The target is an acyl carrier protein from Actinomycetes.

Target sequence: MTASPVSRTELRELIADVLDIETASLTDEVRFVEDLHVDSLIALELAVTLERRYQIKVEEAEVVGLHKLPDVYHLLDTKLASA

Starting nanobody, numbered sequentially rather than by an antibody scheme: QVQLQESGGGLVQAGGSLRLSCAASGNIDYIVLMGWYRQAPGKERELVASITYRGRTEYADSVKGRFTISRDNAKNTVYLQMNSLKPEDTAVYYCAAEAYTRDSSGNFVRLDYGYWGQGTQVTVSS

Co-folded model of the target and the binder:
Amino acid sequence: MTASPVSRTELRELIADVLDIETASLTDEVRFVEDLHVDSLIALELAVTLERRYQIKVEEAEVVGLHKLPDVYHLLDTKLASA
Amino acid sequence: QVQLQESGGGLVQAGGSLRLSCAASGNIDYIVLMGWYRQAPGKERELVASITYRGRTEYADSVKGRFTISRDNAKNTVYLQMNSLKPEDTAVYYCAAEAYTRDSSGNFVRLDYGYWGQGTQVTVSS
């Protein structure tokens, strides 16, 4: 297994900051839409923030698949592995 | 397409202040992020500050506590208040925006930016 360039702790803090929630509230089981009421505009803000922080490109179709924190981590692992 | 118009640069003594403005225009439905970049001679363009539609900000470490970014969403305009300026802040400052429109199906489509524009020169004398 290659060492991941993405800290789970830092990612959790970043996402909680973008969503304007307490970091402790953002567990692996919490759902962005159903539990946190993230709408499509907030989801785009998250995507743009991730693009800038991790120097990746996130397609709008990929944003639809981001339901929980682990989904974001997986996307980043995939994007950075193919860089 | 999106047009970006920077203004507010100039010559100032170290310790002084300047306020930059940048207005975005075009067929825009939503601007997720607006920001300022700068490029000094012989250096790469670097992020100075950014602000999201909802007001979340980021700053380069070198400007934290001295620069303040803000935006007026109704005017699609971003501002950079630069205080306690130093000679190393000398650069051309460029505005950037991540703008979207909706297609006929209601999906967000990222707009091509125009060019970075001419930028606005900030020169800080010692």

All structures described here, and every gain, loss or tie, come from computation rather than measurement.

The first mutant changes the nanobody's leucine 33 to isoleucine, arginine 56 to leucine, tyrosine 100 to isoleucine and arginine 102 to glycine. It ranks worse than the starting design, which remains the template. In that template, Leu33 lies against target Val48 and Arg52, Tyr100 meets target Leu44, and Arg102 only grazes target Ser40. Arg56 rests on target Asp17 and Val18 and forms a salt bridge with the aspartate, which leucine cannot do. The mutant has no reliably predicted pose, and the four mutations cannot be judged separately.

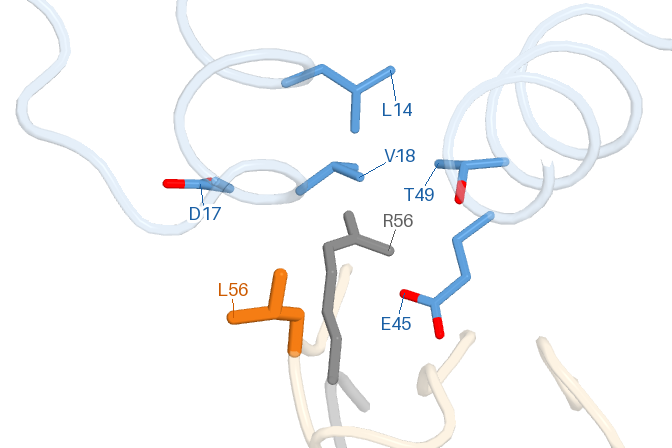
Arginine 56 to leucine near target Asp17 and Val18, with the old side chain in gray, the new one in orange and target residues in blue. The close-ups each come from a single predicted structure, whose polar contacts are dashed; the discussion ignores those that don't recur across predictions.

Changing arginine 54 to methionine, in CDR2, also ranks worse. The arginine forms a salt bridge with target Glu45, hydrogen-bonds to the backbone of target Val18 and leans on target Ile42. Methionine offers a long, flexible chain but neither charge nor a hydrogen-bond donor, which may be why the complex can no longer be modelled with confidence.

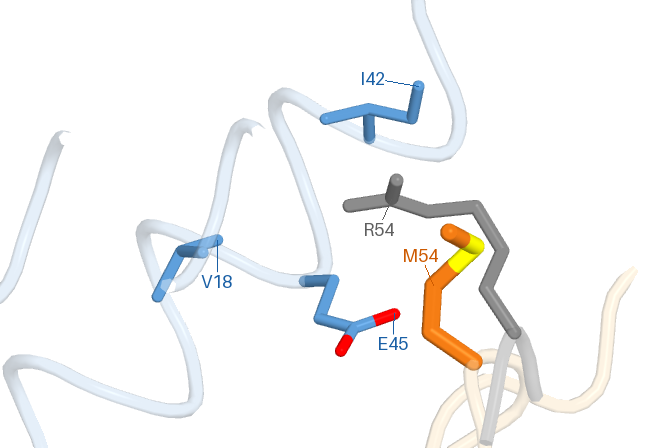
Arginine 54 to methionine, with target Val18, Ile42 and Glu45.

With phenylalanine 108 changed to methionine, the design ranks about the same, and the template is kept. This CDR3 ring covers target Ser40, Leu41 and Leu44, whereas methionine reaches only Leu44. A flexible nonpolar side chain appears to be an adequate substitute here.

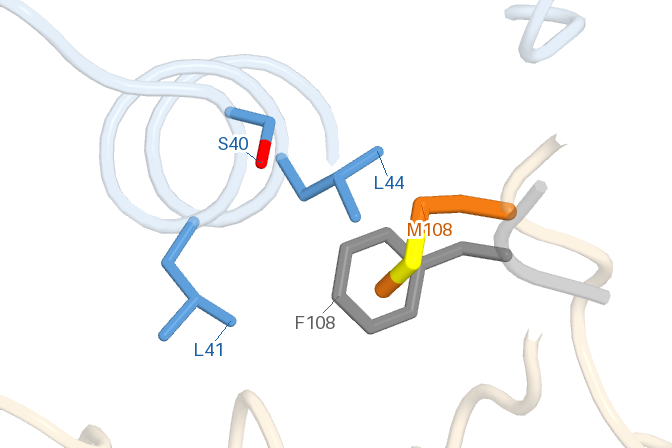
Phenylalanine 108 to methionine beside target Ser40, Leu41 and Leu44.

The next mutant, arginine 54 to valine, ranks worse than the template. Valine is short and nonpolar, unable to reproduce the arginine's bonds to target Glu45 and the Val18 backbone, and no dependable pose emerges. Taken with methionine, it suggests that hydrophobic contact alone is insufficient at this position.

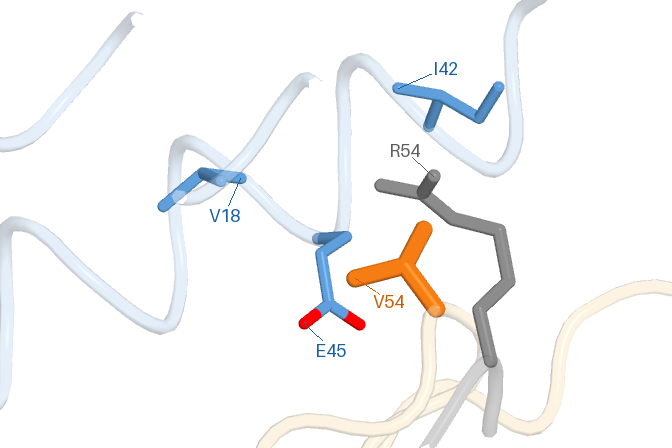
Arginine 54 to valine, shown with target Val18, Ile42 and Glu45.

Tyrosine 30 to phenylalanine, in CDR1, leaves the ranking essentially unchanged and is not adopted. Both rings sit against target Leu41, so the tyrosine hydroxyl seems to contribute little.

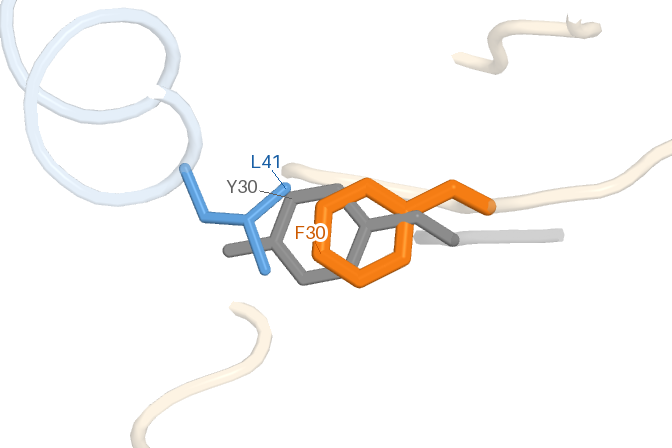
Tyrosine 30 to phenylalanine next to target Leu41.

Mutating valine 32 to isoleucine gives a design that ranks better and becomes the template. Both of these CDR1 side chains contact Leu44, Glu45 and Val48 along a target helix, and the extra carbon of isoleucine plausibly fills the space more closely. Elsewhere, nanobody Arg54 now also lies against target Glu45, while Ser50 loses its hydrogen bond to target Arg52 and Arg56 no longer packs against target Asp17.

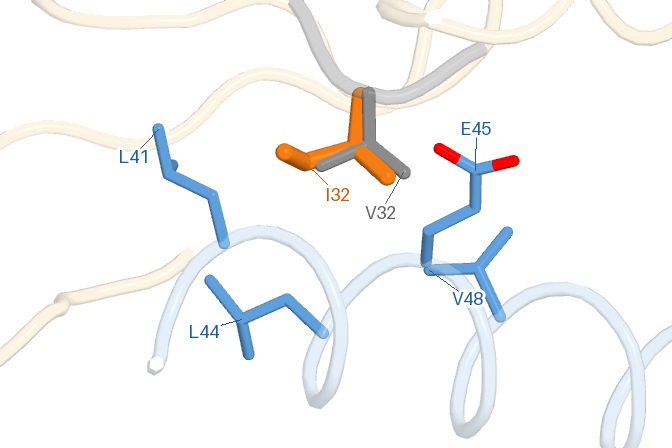
Valine 32 to isoleucine among target Leu41, Leu44, Glu45 and Val48.

When tyrosine 30 is changed to histidine, the mutant ranks far worse. The tyrosine rests on target Leu41, but with histidine the nanobody cannot be placed with any certainty. Since phenylalanine is tolerated, the likely difficulty is that the smaller, more polar imidazole makes a poor partner for a leucine.

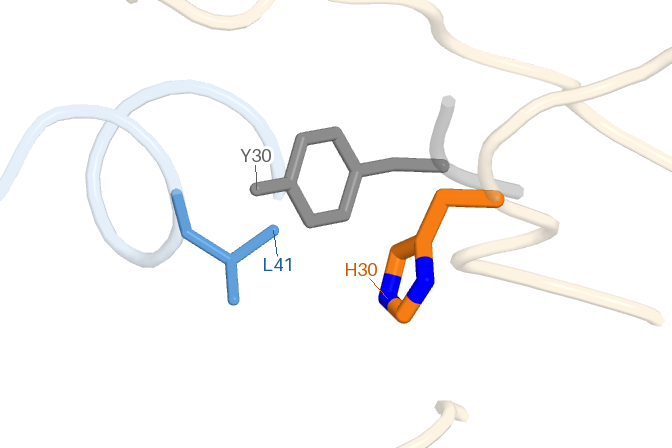
Tyrosine 30 to histidine, with target Leu41.

A combined mutant takes tyrosine 30 to arginine, isoleucine 32 to proline, leucine 33 to glycine and glutamate 98 to leucine. It ranks far worse than the template. The three CDR1 residues had together covered the target helix from Leu41 to Arg52, and Glu98 in CDR3 had touched target Val48. Placing a charge beside a leucine, constraining the loop with proline and deleting a side chain could each be damaging, but the uncertain pose cannot be traced to any one change.

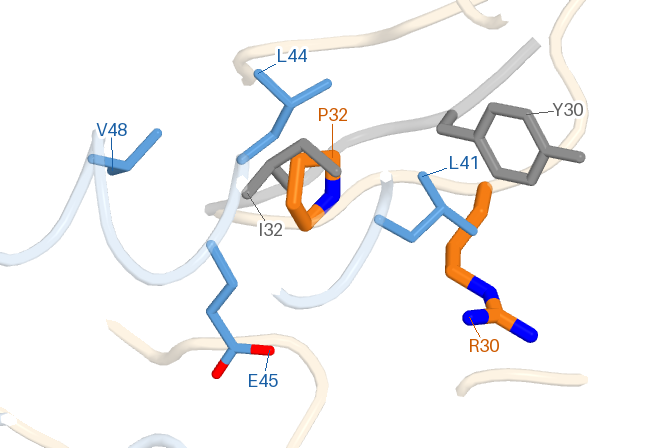
Isoleucine 32 to proline and tyrosine 30 to arginine, with target Leu41, Leu44, Glu45 and Val48.

Serine 50 to leucine, glutamate 58 to aspartate, tyrosine 100 to arginine and phenylalanine 108 to valine together rank far worse. In the template, Ser50 only brushes target Arg52, while Glu58 forms a salt bridge with it. Tyr100 contacts target Leu44 and Glu60, and Phe108 spans target Ser40, Leu41 and Leu44. The mutant lacks a trustworthy pose. Shortening the acid and removing both rings may each contribute.

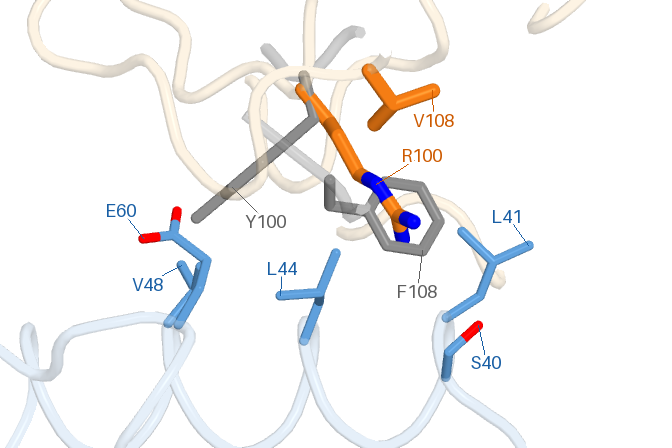
Phenylalanine 108 to valine and tyrosine 100 to arginine, laid onto the template's pose near target Leu41, Leu44 and Glu60.

On its own, glutamate 98 to methionine ranks worse. The glutamate touches target Val48, which might seem to invite a nonpolar replacement, yet the methionine mutant yields no convincing complex. Target Arg52 is also nearby, so this position may need a polar tip.

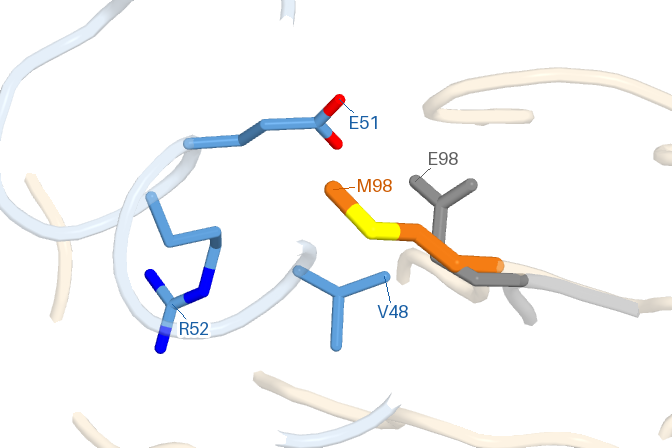
Glutamate 98 to methionine near target Val48, Glu51 and Arg52.

Leucine 33 to tryptophan ranks better, and this CDR1 mutation is carried forward alongside Ile32. Tryptophan keeps the same target partners, Val48 and Arg52, while nanobody Arg54 gains a backbone hydrogen bond to target Glu45. The broad indole probably suits this mixed surface because it can cover a valine and also lie favorably against an arginine.

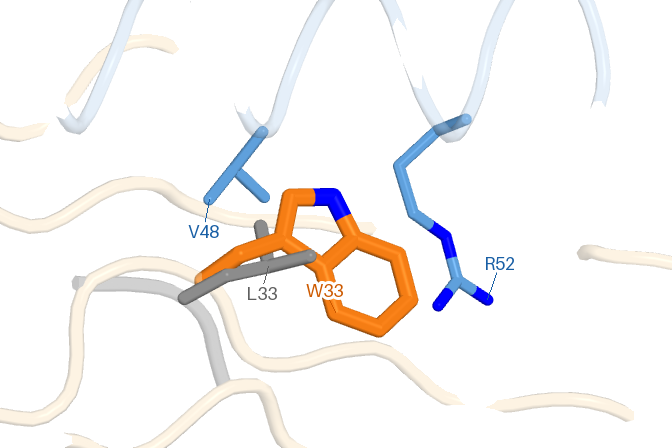
Leucine 33 to tryptophan beside target Val48 and Arg52.

The mutant with isoleucine 32 changed to aspartate ranks far worse. Isoleucine fits against target Leu44, Glu45 and Val48, so aspartate would put a negative charge between two nonpolar side chains and next to another acid. That mismatch is a likely reason why no pose is predicted with confidence.

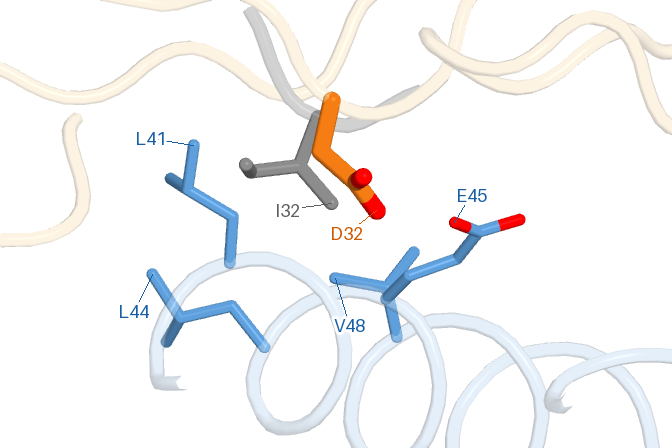
Isoleucine 32 to aspartate, with target Leu41, Leu44, Glu45 and Val48.

Another mutant combines tyrosine 30 to glutamate, tyrosine 53 to methionine, phenylalanine 108 to leucine and arginine 110 to alanine, and it ranks far worse. All three aromatic residues had contacted target Leu41, and Arg110 had formed a salt bridge with target Glu51. The placement of the nanobody becomes unreliable, perhaps because the leucine's aromatic cover and the charge pair are removed at once.

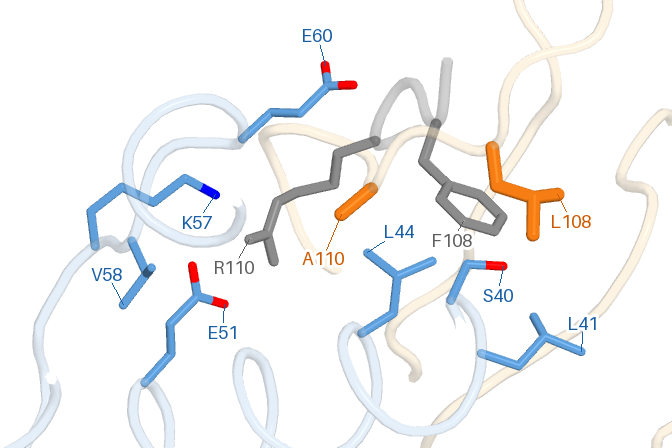
Phenylalanine 108 to leucine and arginine 110 to alanine, with target Leu41, Leu44, Glu51 and Glu60.

Changing arginine 56 to histidine, in CDR2, produces a design that ranks far worse. Histidine still lies against target Val18 and also touches target Asp17, but the arginine's salt bridge to that aspartate is gone. In this template, simple contact apparently does not make up for the lost polar interaction.

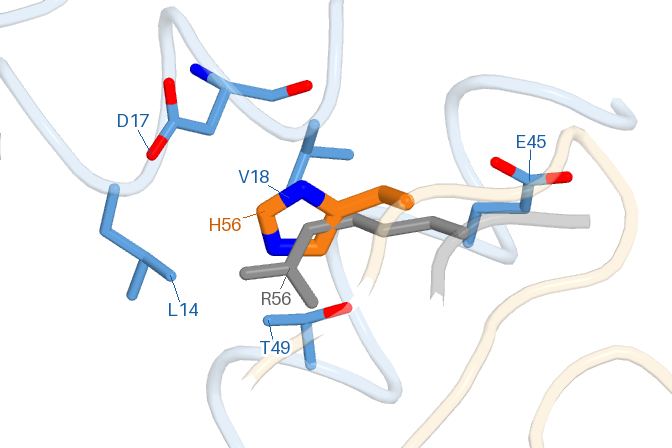
Arginine 56 to histidine near target Leu14, Asp17 and Val18.

Tyrosine 113 to arginine ranks level with the template, which stays in place. Neither side chain at this CDR3 position makes a persistent contact with the target, consistent with the neutral result.

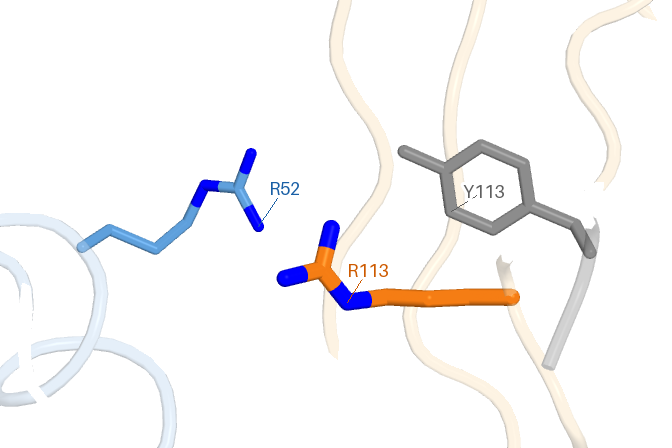
Tyrosine 113 to arginine, shown with target Arg52.

Introducing threonine 52 to serine, arginine 56 to glycine, tyrosine 100 to valine and phenylalanine 108 to leucine makes the design rank far worse. Nanobody Thr52 had both touched and hydrogen-bonded to target Glu45, and Arg56 had paired with target Asp17. Tyr100 had reached target Leu44, Val48 and Glu60, with Phe108 on target Ser40, Leu41 and Leu44. Every replacement is smaller, so a cumulative loss of contact could explain the poorly defined pose.

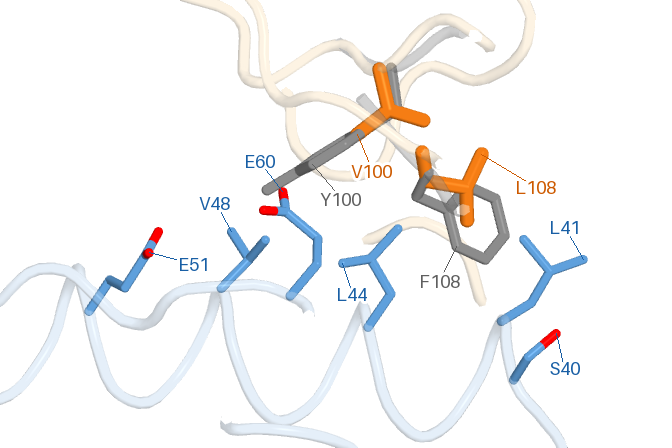
Phenylalanine 108 to leucine and tyrosine 100 to valine, laid onto the template's pose near target Leu41, Leu44, Val48 and Glu60.

The next mutant changes arginine 56 to histidine, glutamate 98 to glutamine, tyrosine 100 to leucine and glycine 114 to aspartate. It ranks far better and becomes the template. His56 now hydrogen-bonds to target Asp17 in place of the salt bridge, while touching Asp17 and Val18. Glu98 had contacted target Val48 and, in the preceding template, paired with target Arg52, whereas Gln98 hydrogen-bonds to that arginine. Asp114 adds a salt bridge to the same arginine from a position that had no lasting contact. Leu100 keeps target Leu44 but gives up the tyrosine's reach to Val48 and Glu60.

The surrounding nanobody residues adjust as well. Arg54 regains its salt bridge to target Glu45, Glu58 pairs with target Arg53, and Arg110 settles against target Leu44. Tyr53 leaves target Leu41, and Phe108 leaves target Ser40 and Leu44. Because histidine 56 alone ranks far worse, the gain evidently depends on the accompanying mutations. The new polar arrangement around target Arg52 is a plausible contributor, although no mutant isolates it.

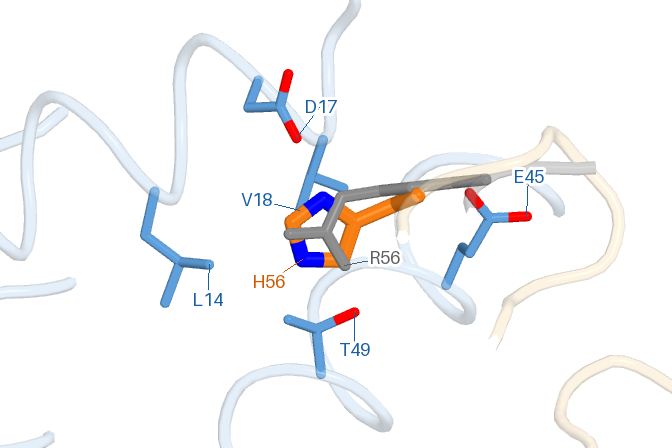
Arginine 56 to histidine in the combined mutant, near target Leu14, Asp17 and Val18.

Arginine 110 to tyrosine, in CDR3, ranks far worse than this template. The arginine lies along target Leu44 and Val48, forms salt bridges with target Glu51 and Glu60, and hydrogen-bonds to the backbone of target Val58. Tyrosine keeps the main-chain hydrogen bond to Glu60, touches Leu44 and Glu60, and bonds to the target backbone at Leu44 and Val48. It cannot pair with the glutamates, however, and the missing positive charge probably outweighs its new contacts.

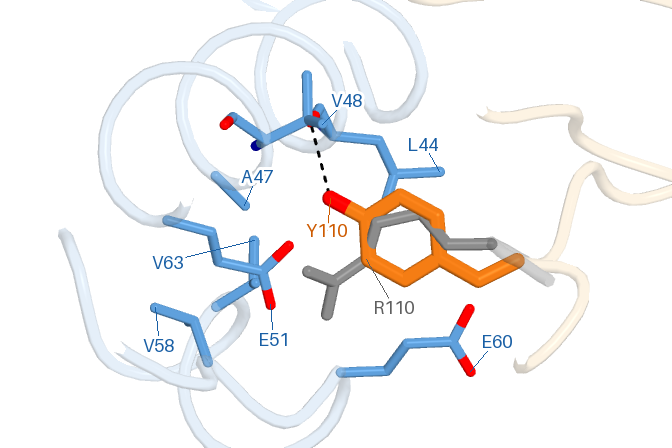
Arginine 110 to tyrosine, with target Leu44, Val48, Glu51, Val58 and Glu60.

The best design overall therefore carries Ile32, Trp33, His56, Gln98, Leu100 and Asp114. It ranks far better than the starting nanobody, and its interface is predicted with confidence.

Final sequence: QVQLQESGGGLVQAGGSLRLSCAASGNIDYIIWMGWYRQAPGKERELVASITYRGHTEYADSVKGRFTISRDNAKNTVYLQMNSLKPEDTAVYYCAAQALTRDSSGNFVRLDYDYWGQGTQVTVSS

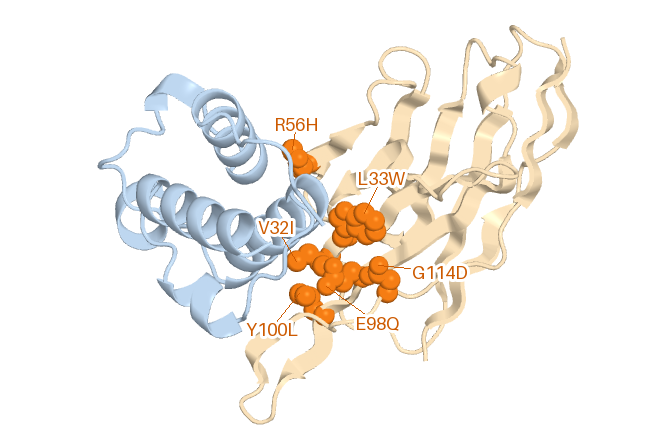
The final complex, with the target in pale blue, the nanobody in pale orange and the side chains that differ from the start as orange spheres.

Against this target, the predictions favor nonpolar cover for the helical face formed by Leu41, Leu44 and Val48. On the nanobody, this means tyrosine or phenylalanine at 30, isoleucine at 32 and tryptophan at 33, supported by Leu100 and Phe108, where methionine was also tolerated in the starting design. Around this patch, they favor partners for the target's charged residues. Nanobody Arg54 and Thr52 engage target Glu45, and Arg110 bridges target Glu51 and Glu60. Gln98 and Asp114 meet target Arg52, while Glu58 pairs with target Arg53. Position 56 appears to need a polar bond to target Asp17, with histidine favored only alongside the CDR3 mutations that accompany it.

The predictions disfavor histidine at 30, an acid at 32, methionine at 98 and uncharged replacements for the arginines at 54 and 110. They also argue against shrinking several contacting side chains at once.